A minibinder against the DUF4505 protein of Leptonema illini

The surface covered by this binder consisted of one face of a helix, the strands beside it and some adjoining loop. Leucines gave it a nonpolar middle, with charged and polar side chains around them. It belonged to the target, a DUF4505 domain-containing protein from Leptonema illini.

The target sequence, possibly a single domain of that protein, was: MNPQREYFYEIDADGRLFHDGSELTDTRFLDFFFTHLKPNPGPLHPEYAFLSPCGREMNYIKSSSPIVFRALMKFETGTSLLYAGQKLQPFMPEALTLDASGQLYHPTEIGIAGRLGRHALLEISKFIYQEEGRYWIRWNSEQYCIATKST

The starting design, a minibinder of 64 residues, was: KVTEEEVEELKELVEEQAKEIDSPQQKKFFIFILKNIAKTLAEEGDFDSDELYKELLEIVEEFQ

Here is the predicted structure of the unmutated complex.
């Protein structure tokens, strides 16, 4: 008896979810799917770095960076980062990290850091500057040093 | 798969953001991320990374 069925997905560099080459766009499904996202501990299907267990389904996900923020969303209460279907992560400029290739990362409530997609990255870039060998973000009249990922 | 229309929309966004760059310090970061953006677009579509990066830089140089 096998209590779980296995499914295989890919997430592209824009954070879009695909099954058998077809993009899945249902916002309720996407939000549920991403809520259960976690690293694949192995040994099954090691080329799929992430999992999303959804009831009796074990979903294996091929992606190196499965959470991608596709927009900055401005509200009266503050700015949030948009990912998955319509999931929002409150933006915390002090939590940004920058890698050697110019990618910005921000934590999520799921526990897996997300990467700012090209549109969000471009939109936020006007607030970022280099001074004395460090990158800083000027946000709401405050300045925060952006931590760098070594290596 | 990234389309040519999506790339043209991105170039418009690059132009909009480039107009808001007021200092060499901001320009350094902006140029830094364009290389990665071009690489990512080339990986997701039928585009040459070096050629696209050059096109994006030309947009930035227009607003120096």
């Amino acid at each position: 008896m096998n209590p779980q069925r296995e499914y295989f997905y890919e997430i592209d560099a824009d954070g879009r979810l695909f099954h058998d080459g077809s993009e899945l766009t249902d916002t309720r499904f996407l939000d549920f799917f991403f809520t259960h996202l976690k690293p694949n501990p192995g040994p099954l299907h090691p080329e799929y770095a992430f999992l999303s267990p959804c009831g009796r389904e074990m979903n294996y996900i091929k992606s190196s960076s499965p959470i991608v923020f596709r927009a900055l969303m401005k509200f009266e209460t503050g700015t949030s980062l948009l990912y998955a279907g319509q999931k929002l992560q409150p933006f915390m400029p002090e939590a940004l990290t920058l890698d050697a290739s110019g990618q910005l990362y921000h934590p999520t409530e799921i526990g897996i850091a997300g990467r700012l997609g090209r549109h969000a990255l471009l939109e936020i870039s006007k607030f970022i500057y280099q001074e004395e060998g460090r990158y800083w973000i000027r946000w709401n009249s405050e300045q925060y040093c952006i931590a760098t990922k070594s290596t | 798969k990234v389309t040519e229309e999506e790339v043209e929309e991105l170039k418009e966004l690059v132009e909009e953001q480039a107009k808001e760059i007021d200092s060499p310090q901001q320009k350094k970061f902006f140029i830094f991320i364009l290389k990665n953006i071009a690489k990512t677009l080339a990986e997701e579509g039928d585009f040459d990374s070096d050629e696209l990066y050059k096109e994006l830089l030309e947009i930035v140089e227009e607003f120096q």

Every structure and every effect on binding described here was computed, and none was measured.

The binder met the target with two helices. From the first, Leu10, Leu13, Val14 and Gln17 gathered around target Leu122. From the second, Phe29 and Phe32 reached target Leu98 and Tyr135, while Phe30, Ile33 and Ile37 lay against the target helix. Each trial made a substitution in the best design so far, which I will call the baseline.

The binder with Gln25→Asn was predicted to match the baseline. Position 25, in the binder's second helix, made a backbone-to-backbone hydrogen bond with Gln130 in a target strand and also rested against that residue. The shorter asparagine kept both interactions and added a hydrogen bond to the Gln130 backbone. That addition brought no evident advantage, so glutamine stayed.

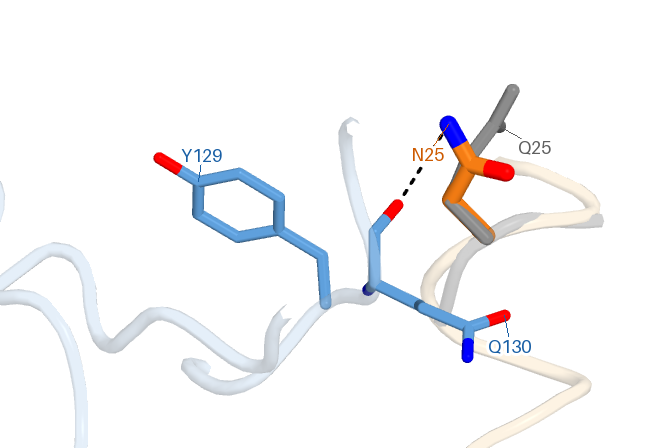
Gln25→Asn is shown beside target Tyr129 and Gln130, with the old side chain in gray, the new one in orange and the target residues in blue. In every panel, a dashed line is a polar contact in that particular model; the description keeps to bonds found in a majority of the models.

The predicted effect of Gln25→Gly on binding, judged against the baseline, was an improvement. Glycine gave up the packing against target Gln130 but kept the backbone hydrogen bond, and the neighbouring binder Gln26 now lay against target Tyr129. Perhaps removing the side chain let this stretch settle against the strand in a way that merely shortening it had not. Gly25 was carried forward.

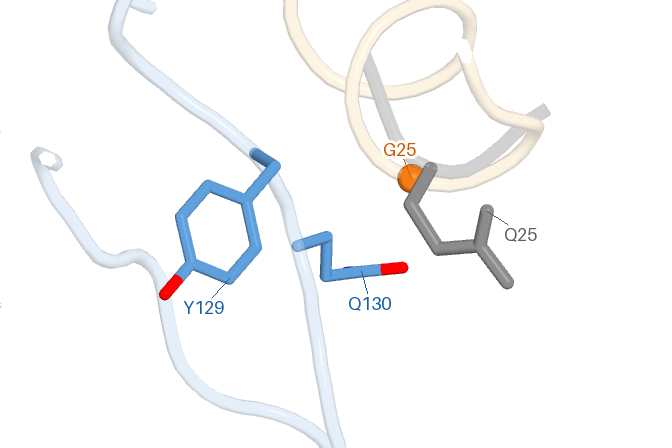
Gln25→Gly is shown with target Tyr129 and Gln130.

Edited by Lys28→Asn, the binder was predicted to hold the target just as strongly. In the new baseline, Lys28 of the second helix leaned on target Gln130. Asparagine preserved that contact and formed a hydrogen bond as well. A polar group gives up bonds to water when it bonds to a partner, which may be why nothing was gained. Lysine was retained.

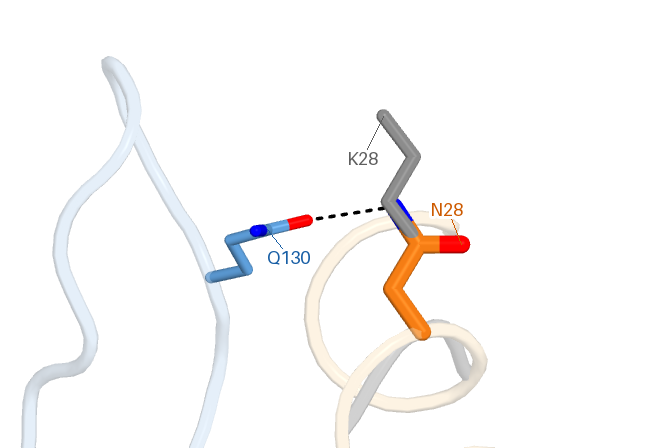
Lys28→Asn is shown next to target Gln130.

Glu16→Asp was expected to leave binding as it was. Neither side chain at this position in the binder's first helix made a lasting contact with the target. The substitution kept the negative charge and only shortened its reach, so there was presumably little for the interface to respond to. The baseline was unchanged.

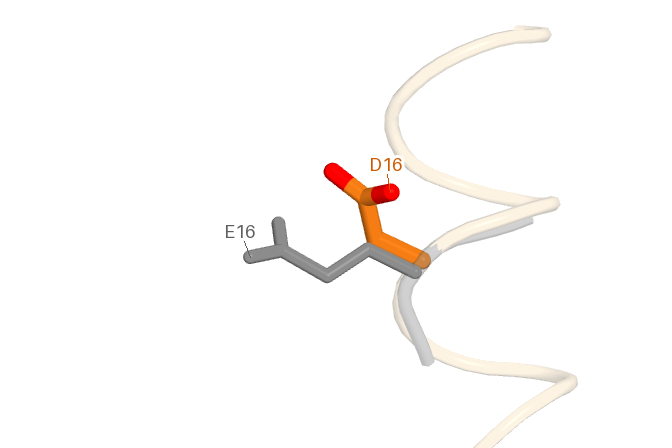
Glu16→Asp is shown with no target residue near enough to be drawn.

With Glu20→Tyr, the computed affinity for the target stayed put. Glu20, in the binder's first helix, lay against target Lys126 and formed a salt bridge with it. Tyrosine kept the contact but had no charge to offer. Either the ring made up for the lost bridge or the bridge had been worth little, and this trial alone could not say which. Glutamate remained.

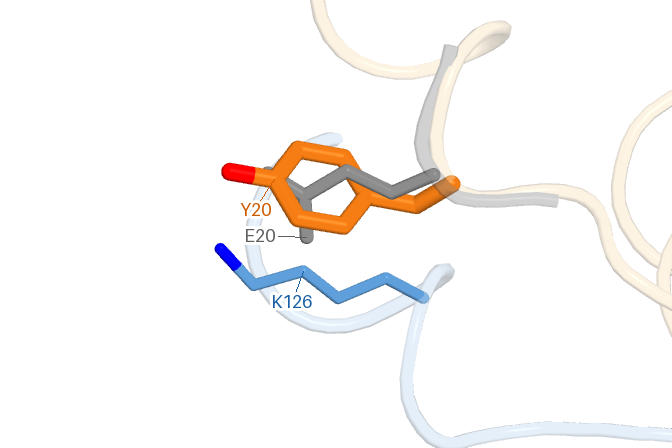
Glu20→Tyr is shown alongside target Lys126.

The predicted affinity of the Leu13→Ile variant, set against the baseline, came out even. Leucine in the binder's first helix sat against target His119 and Leu122, whereas isoleucine, which branches closer to the backbone, only grazed them. Binder Gln17 gained a hydrogen bond to the backbone of target Leu122 and a contact with Lys126, while binder Gln26 and Phe30 parted from target Tyr129 and Ser125, respectively. Gains and losses may have cancelled, and leucine was kept.

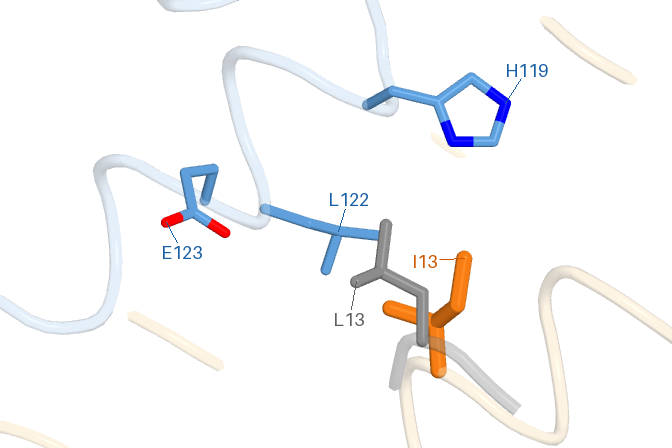
Leu13→Ile is shown with target His119, Leu122 and Glu123.

The binder with Phe32→Pro was modelled as equal to the baseline. From the second helix, the phenylalanine ring had covered target Leu98, Ala100, Ser101, Gly102 and Tyr135, and proline made no persistent contact at all. Elsewhere, binder Ile21 reached target Lys126 and binder Phe29 reached target Leu121, although binder Gln26 left target Tyr129. Trading a large ring for a residue that usually disturbs helices would ordinarily be costly, and the contacts did not really explain the tolerance. Proline was not adopted.

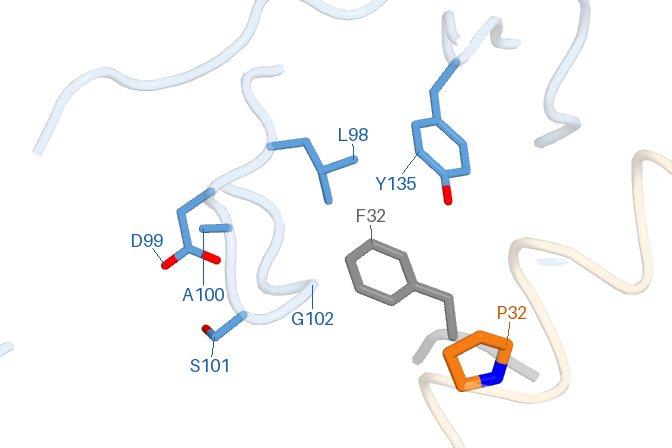
Phe32→Pro is shown with the target stretch from Leu98 to Gly102 and with Tyr135.

The effect of Glu20→Ala on binding, compared with the baseline, was computed to be neutral. Alanine lost the salt bridge and scarcely reached target Lys126. This time there was no ring to compensate, which suggested that neither the charge pair nor the packing contributed much. Salt bridges exposed to water often add little. The baseline kept Glu20.

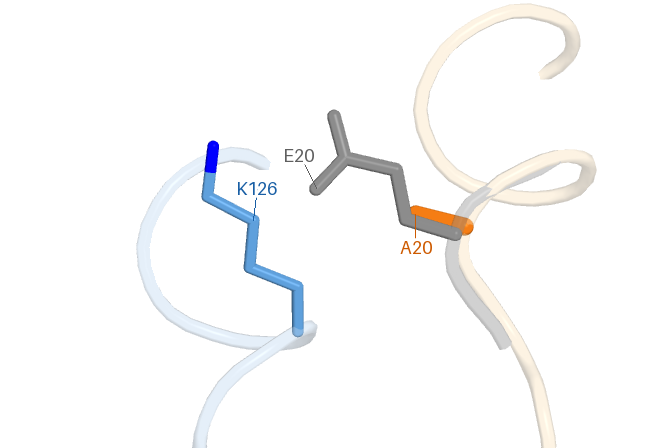
Glu20→Ala is shown beside target Lys126.

When the binder was edited by Leu41→Met, it was expected to bind just as strongly. Both side chains, from the second helix, rested on target Arg118, whose long carbon stem can accommodate a nonpolar neighbour. Binder Leu10 lost touch with target Arg118 and Leu122, and binder Leu13 with Leu122, so these first-helix contacts seemed able to loosen without much penalty. Leu41 stayed.

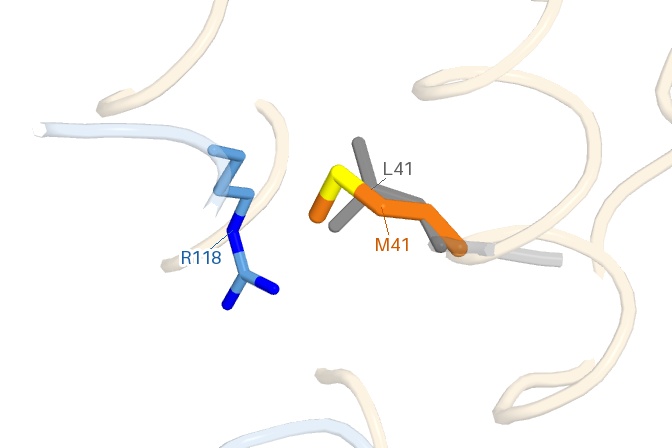
Leu41→Met is shown next to target Arg118.

Gln26→Trp was expected to weaken binding. Glutamine, in the binder's second helix, had hydrogen bonded to the backbone of target Lys126 and lain against Tyr129. Tryptophan contacted target Ser125 and Lys126 and bonded to their backbones, but it left Tyr129. In the binder's first helix, Gln17 gained hydrogen bonds to the target, while Leu10 came away from target Leu122, and Leu13 from both His119 and Leu122. My reading is that the bulky ring changed how the binder sat, and that the new hydrogen bonds did not repay a poorer fit. The substitution was dropped.

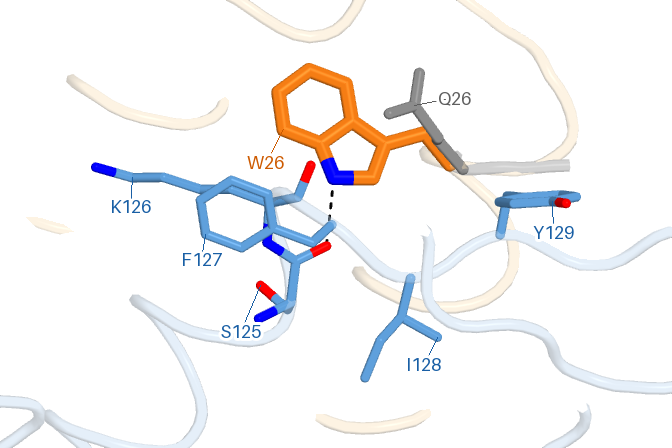
Gln26→Trp is shown with the target stretch from Ser125 to Tyr129.

In the case of Lys28→Pro, affinity for the target was predicted to decrease. Proline still touched target Gln130, as lysine and asparagine had. Binder Gln26 lost its contact with target Tyr129, but that had also happened in neutral trials and was not a sufficient explanation. Proline restricts the backbone and lacks an amide hydrogen, so it may have strained the helix near the binder's hydrogen bonds to the target backbone. Any such effect was local, since position 32 had tolerated proline. Lys28 remained.

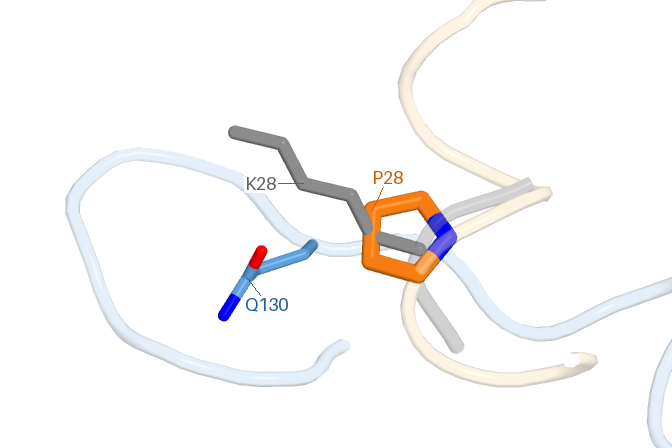
Lys28→Pro is shown beside target Gln130.

The modelled affinity of the Glu20→Gln variant came out level with the baseline. Glutamine, similar in size to glutamate but uncharged, formed no salt bridge and only brushed target Lys126. In agreement with tyrosine and alanine, it suggested that the binder needed no negative charge here. The substitution was not carried forward.

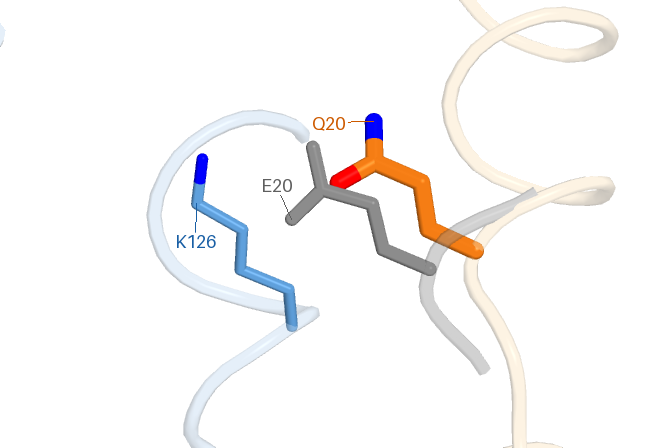
Glu20→Gln is shown with target Lys126.

The binder with Ile37→Tyr was predicted to underperform the baseline. Isoleucine, in the second helix, nestled against target Arg118, Leu121 and Leu122. Tyrosine kept those neighbours and added hydrogen bonds to the backbones of Arg118 and Leu122, while binder Leu10 lost target Leu122 and binder Glu44 lost target Ala13. Each loss had been tolerated before, so the likelier cause was the fit of a large ring with a polar tip in a place suited to a compact, nonpolar side chain. Isoleucine was retained.

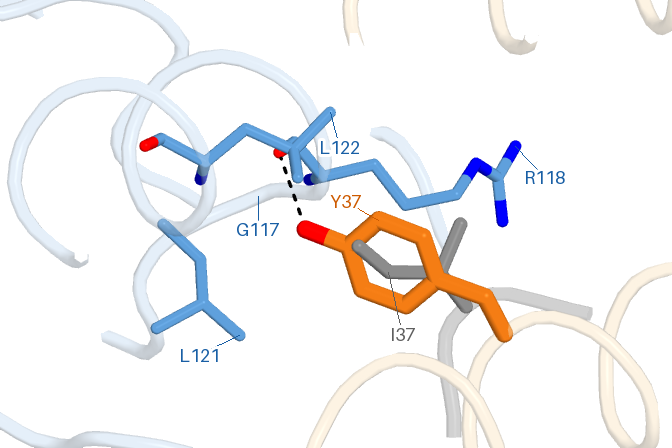
Ile37→Tyr is shown among target Gly117, Arg118, Leu121 and Leu122.

The computed effect of Gln17→Val on binding, relative to the baseline, was an improvement. Glutamine in the binder's first helix had rested on target Leu122, and valine lay against Lys126 instead. Binder Leu13 gained a contact with target Glu123, while binder Phe30 and Glu44 drew away from target Ser125 and Ala13, respectively. A small nonpolar side chain may have suited the carbon stem of the lysine, and spared the cost of holding a flexible, polar amide at the interface. Val17 joined Gly25 in the baseline.

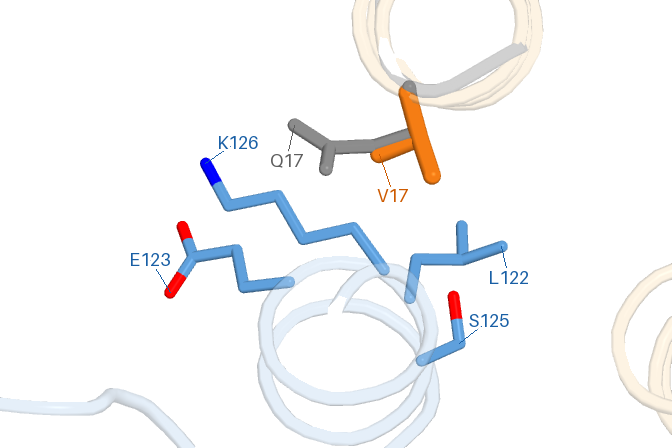
Gln17→Val is shown with target Leu122, Glu123, Ser125 and Lys126.

Once edited by Leu10→Ile, this binder was predicted to bind no more and no less strongly. Leucine in the first helix had touched target Arg118, His119 and Leu122. Isoleucine let go of His119 but kept the others, and binder Thr40 gained a hydrogen bond to target Arg118. Either nonpolar shape appeared to serve, and Leu10 was kept.

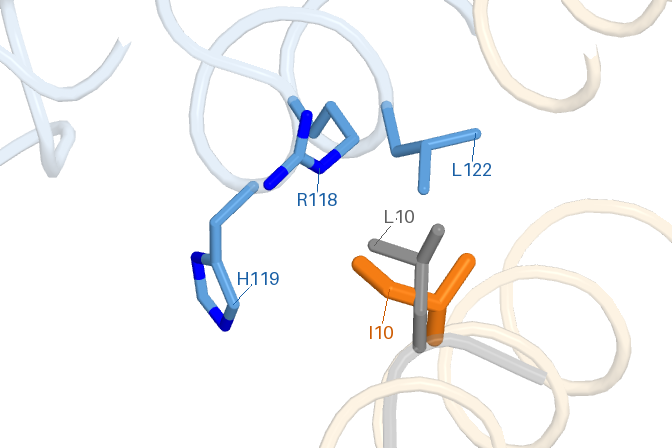
Leu10→Ile is shown beside target Arg118, His119 and Leu122.

Phe32→Leu was expected to leave binding unchanged. The smaller leucine held on to target Gly102 and Tyr135 but no longer reached Leu98, Ala100 or Ser101. Among other shifts, binder Phe29 picked up target Leu104 and binder Ile33 picked up target Leu122, while the salt bridge from binder Glu44 to target Arg118 disappeared. As with proline here, nearby nonpolar residues may have taken up the slack. Phenylalanine stayed.

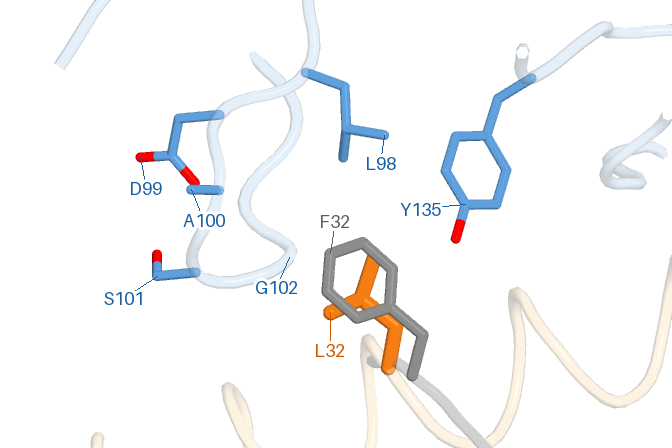
Phe32→Leu is shown with target Tyr135 and the stretch from Leu98 to Gly102.

With Glu20→Thr, the predicted affinity held steady. Threonine gave up the salt bridge and made only glancing contact with target Lys126. Binder Glu16 came near the like-charged target Glu123, and binder Leu13 lost its contact with that residue, which hinted that this contact had not been the main benefit of Val17. The baseline stood.

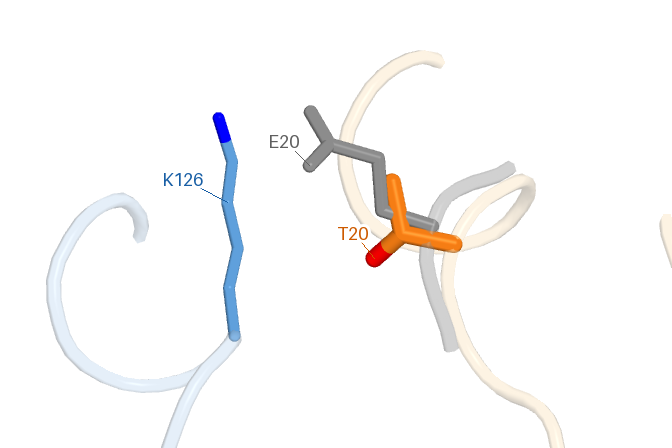
Glu20→Thr is shown next to target Lys126.

The best design overall was therefore Gln17→Val + Gln25→Gly. It was predicted to bind better than the starting design, and its interface was modelled with confidence.

Its sequence was: KVTEEEVEELKELVEEVAKEIDSPGQKKFFIFILKNIAKTLAEEGDFDSDELYKELLEIVEEFQ

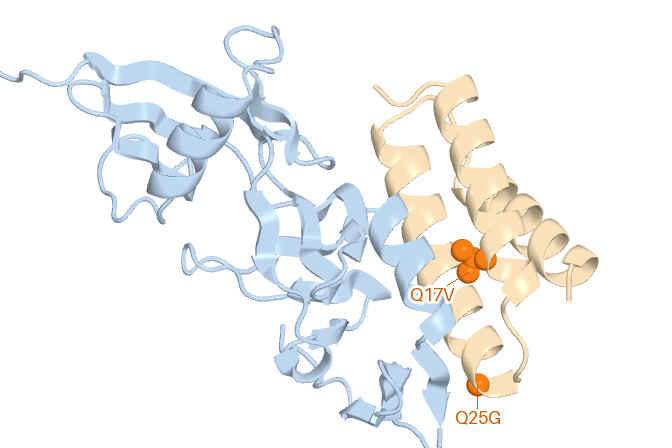
The whole final complex is shown with the target in pale blue, the binder in pale orange and the side chains that differ from the start as orange spheres.

So what did this target want from a binder? The predictions favored a nonpolar face against the target helix around Leu122, supplied by binder Leu10, Leu13, Val14, Phe30, Ile33, Ile37 and Leu41, with Phe29 and Phe32 extending onto the strands. Of these, positions 14, 29, 30 and 33 were never varied, so their importance rested on contacts alone. The gains came from smaller residues: valine at binder position 17, against target Lys126, and glycine at 25, bonded through its backbone to target Gln130.

The predictions also favored glutamine over tryptophan at binder position 26, isoleucine over tyrosine at 37, and lysine or asparagine over proline at 28. They were indifferent to the substitutions tried at 10, 13, 16, 20, 32 and 41. Hydrogen bonds added by a new side chain never improved predicted binding, and losing the salt bridge at 20 never reduced it. The favored design kept positions 17 and 25 small, and avoided bulky rings at 26 and 37 and proline at 28.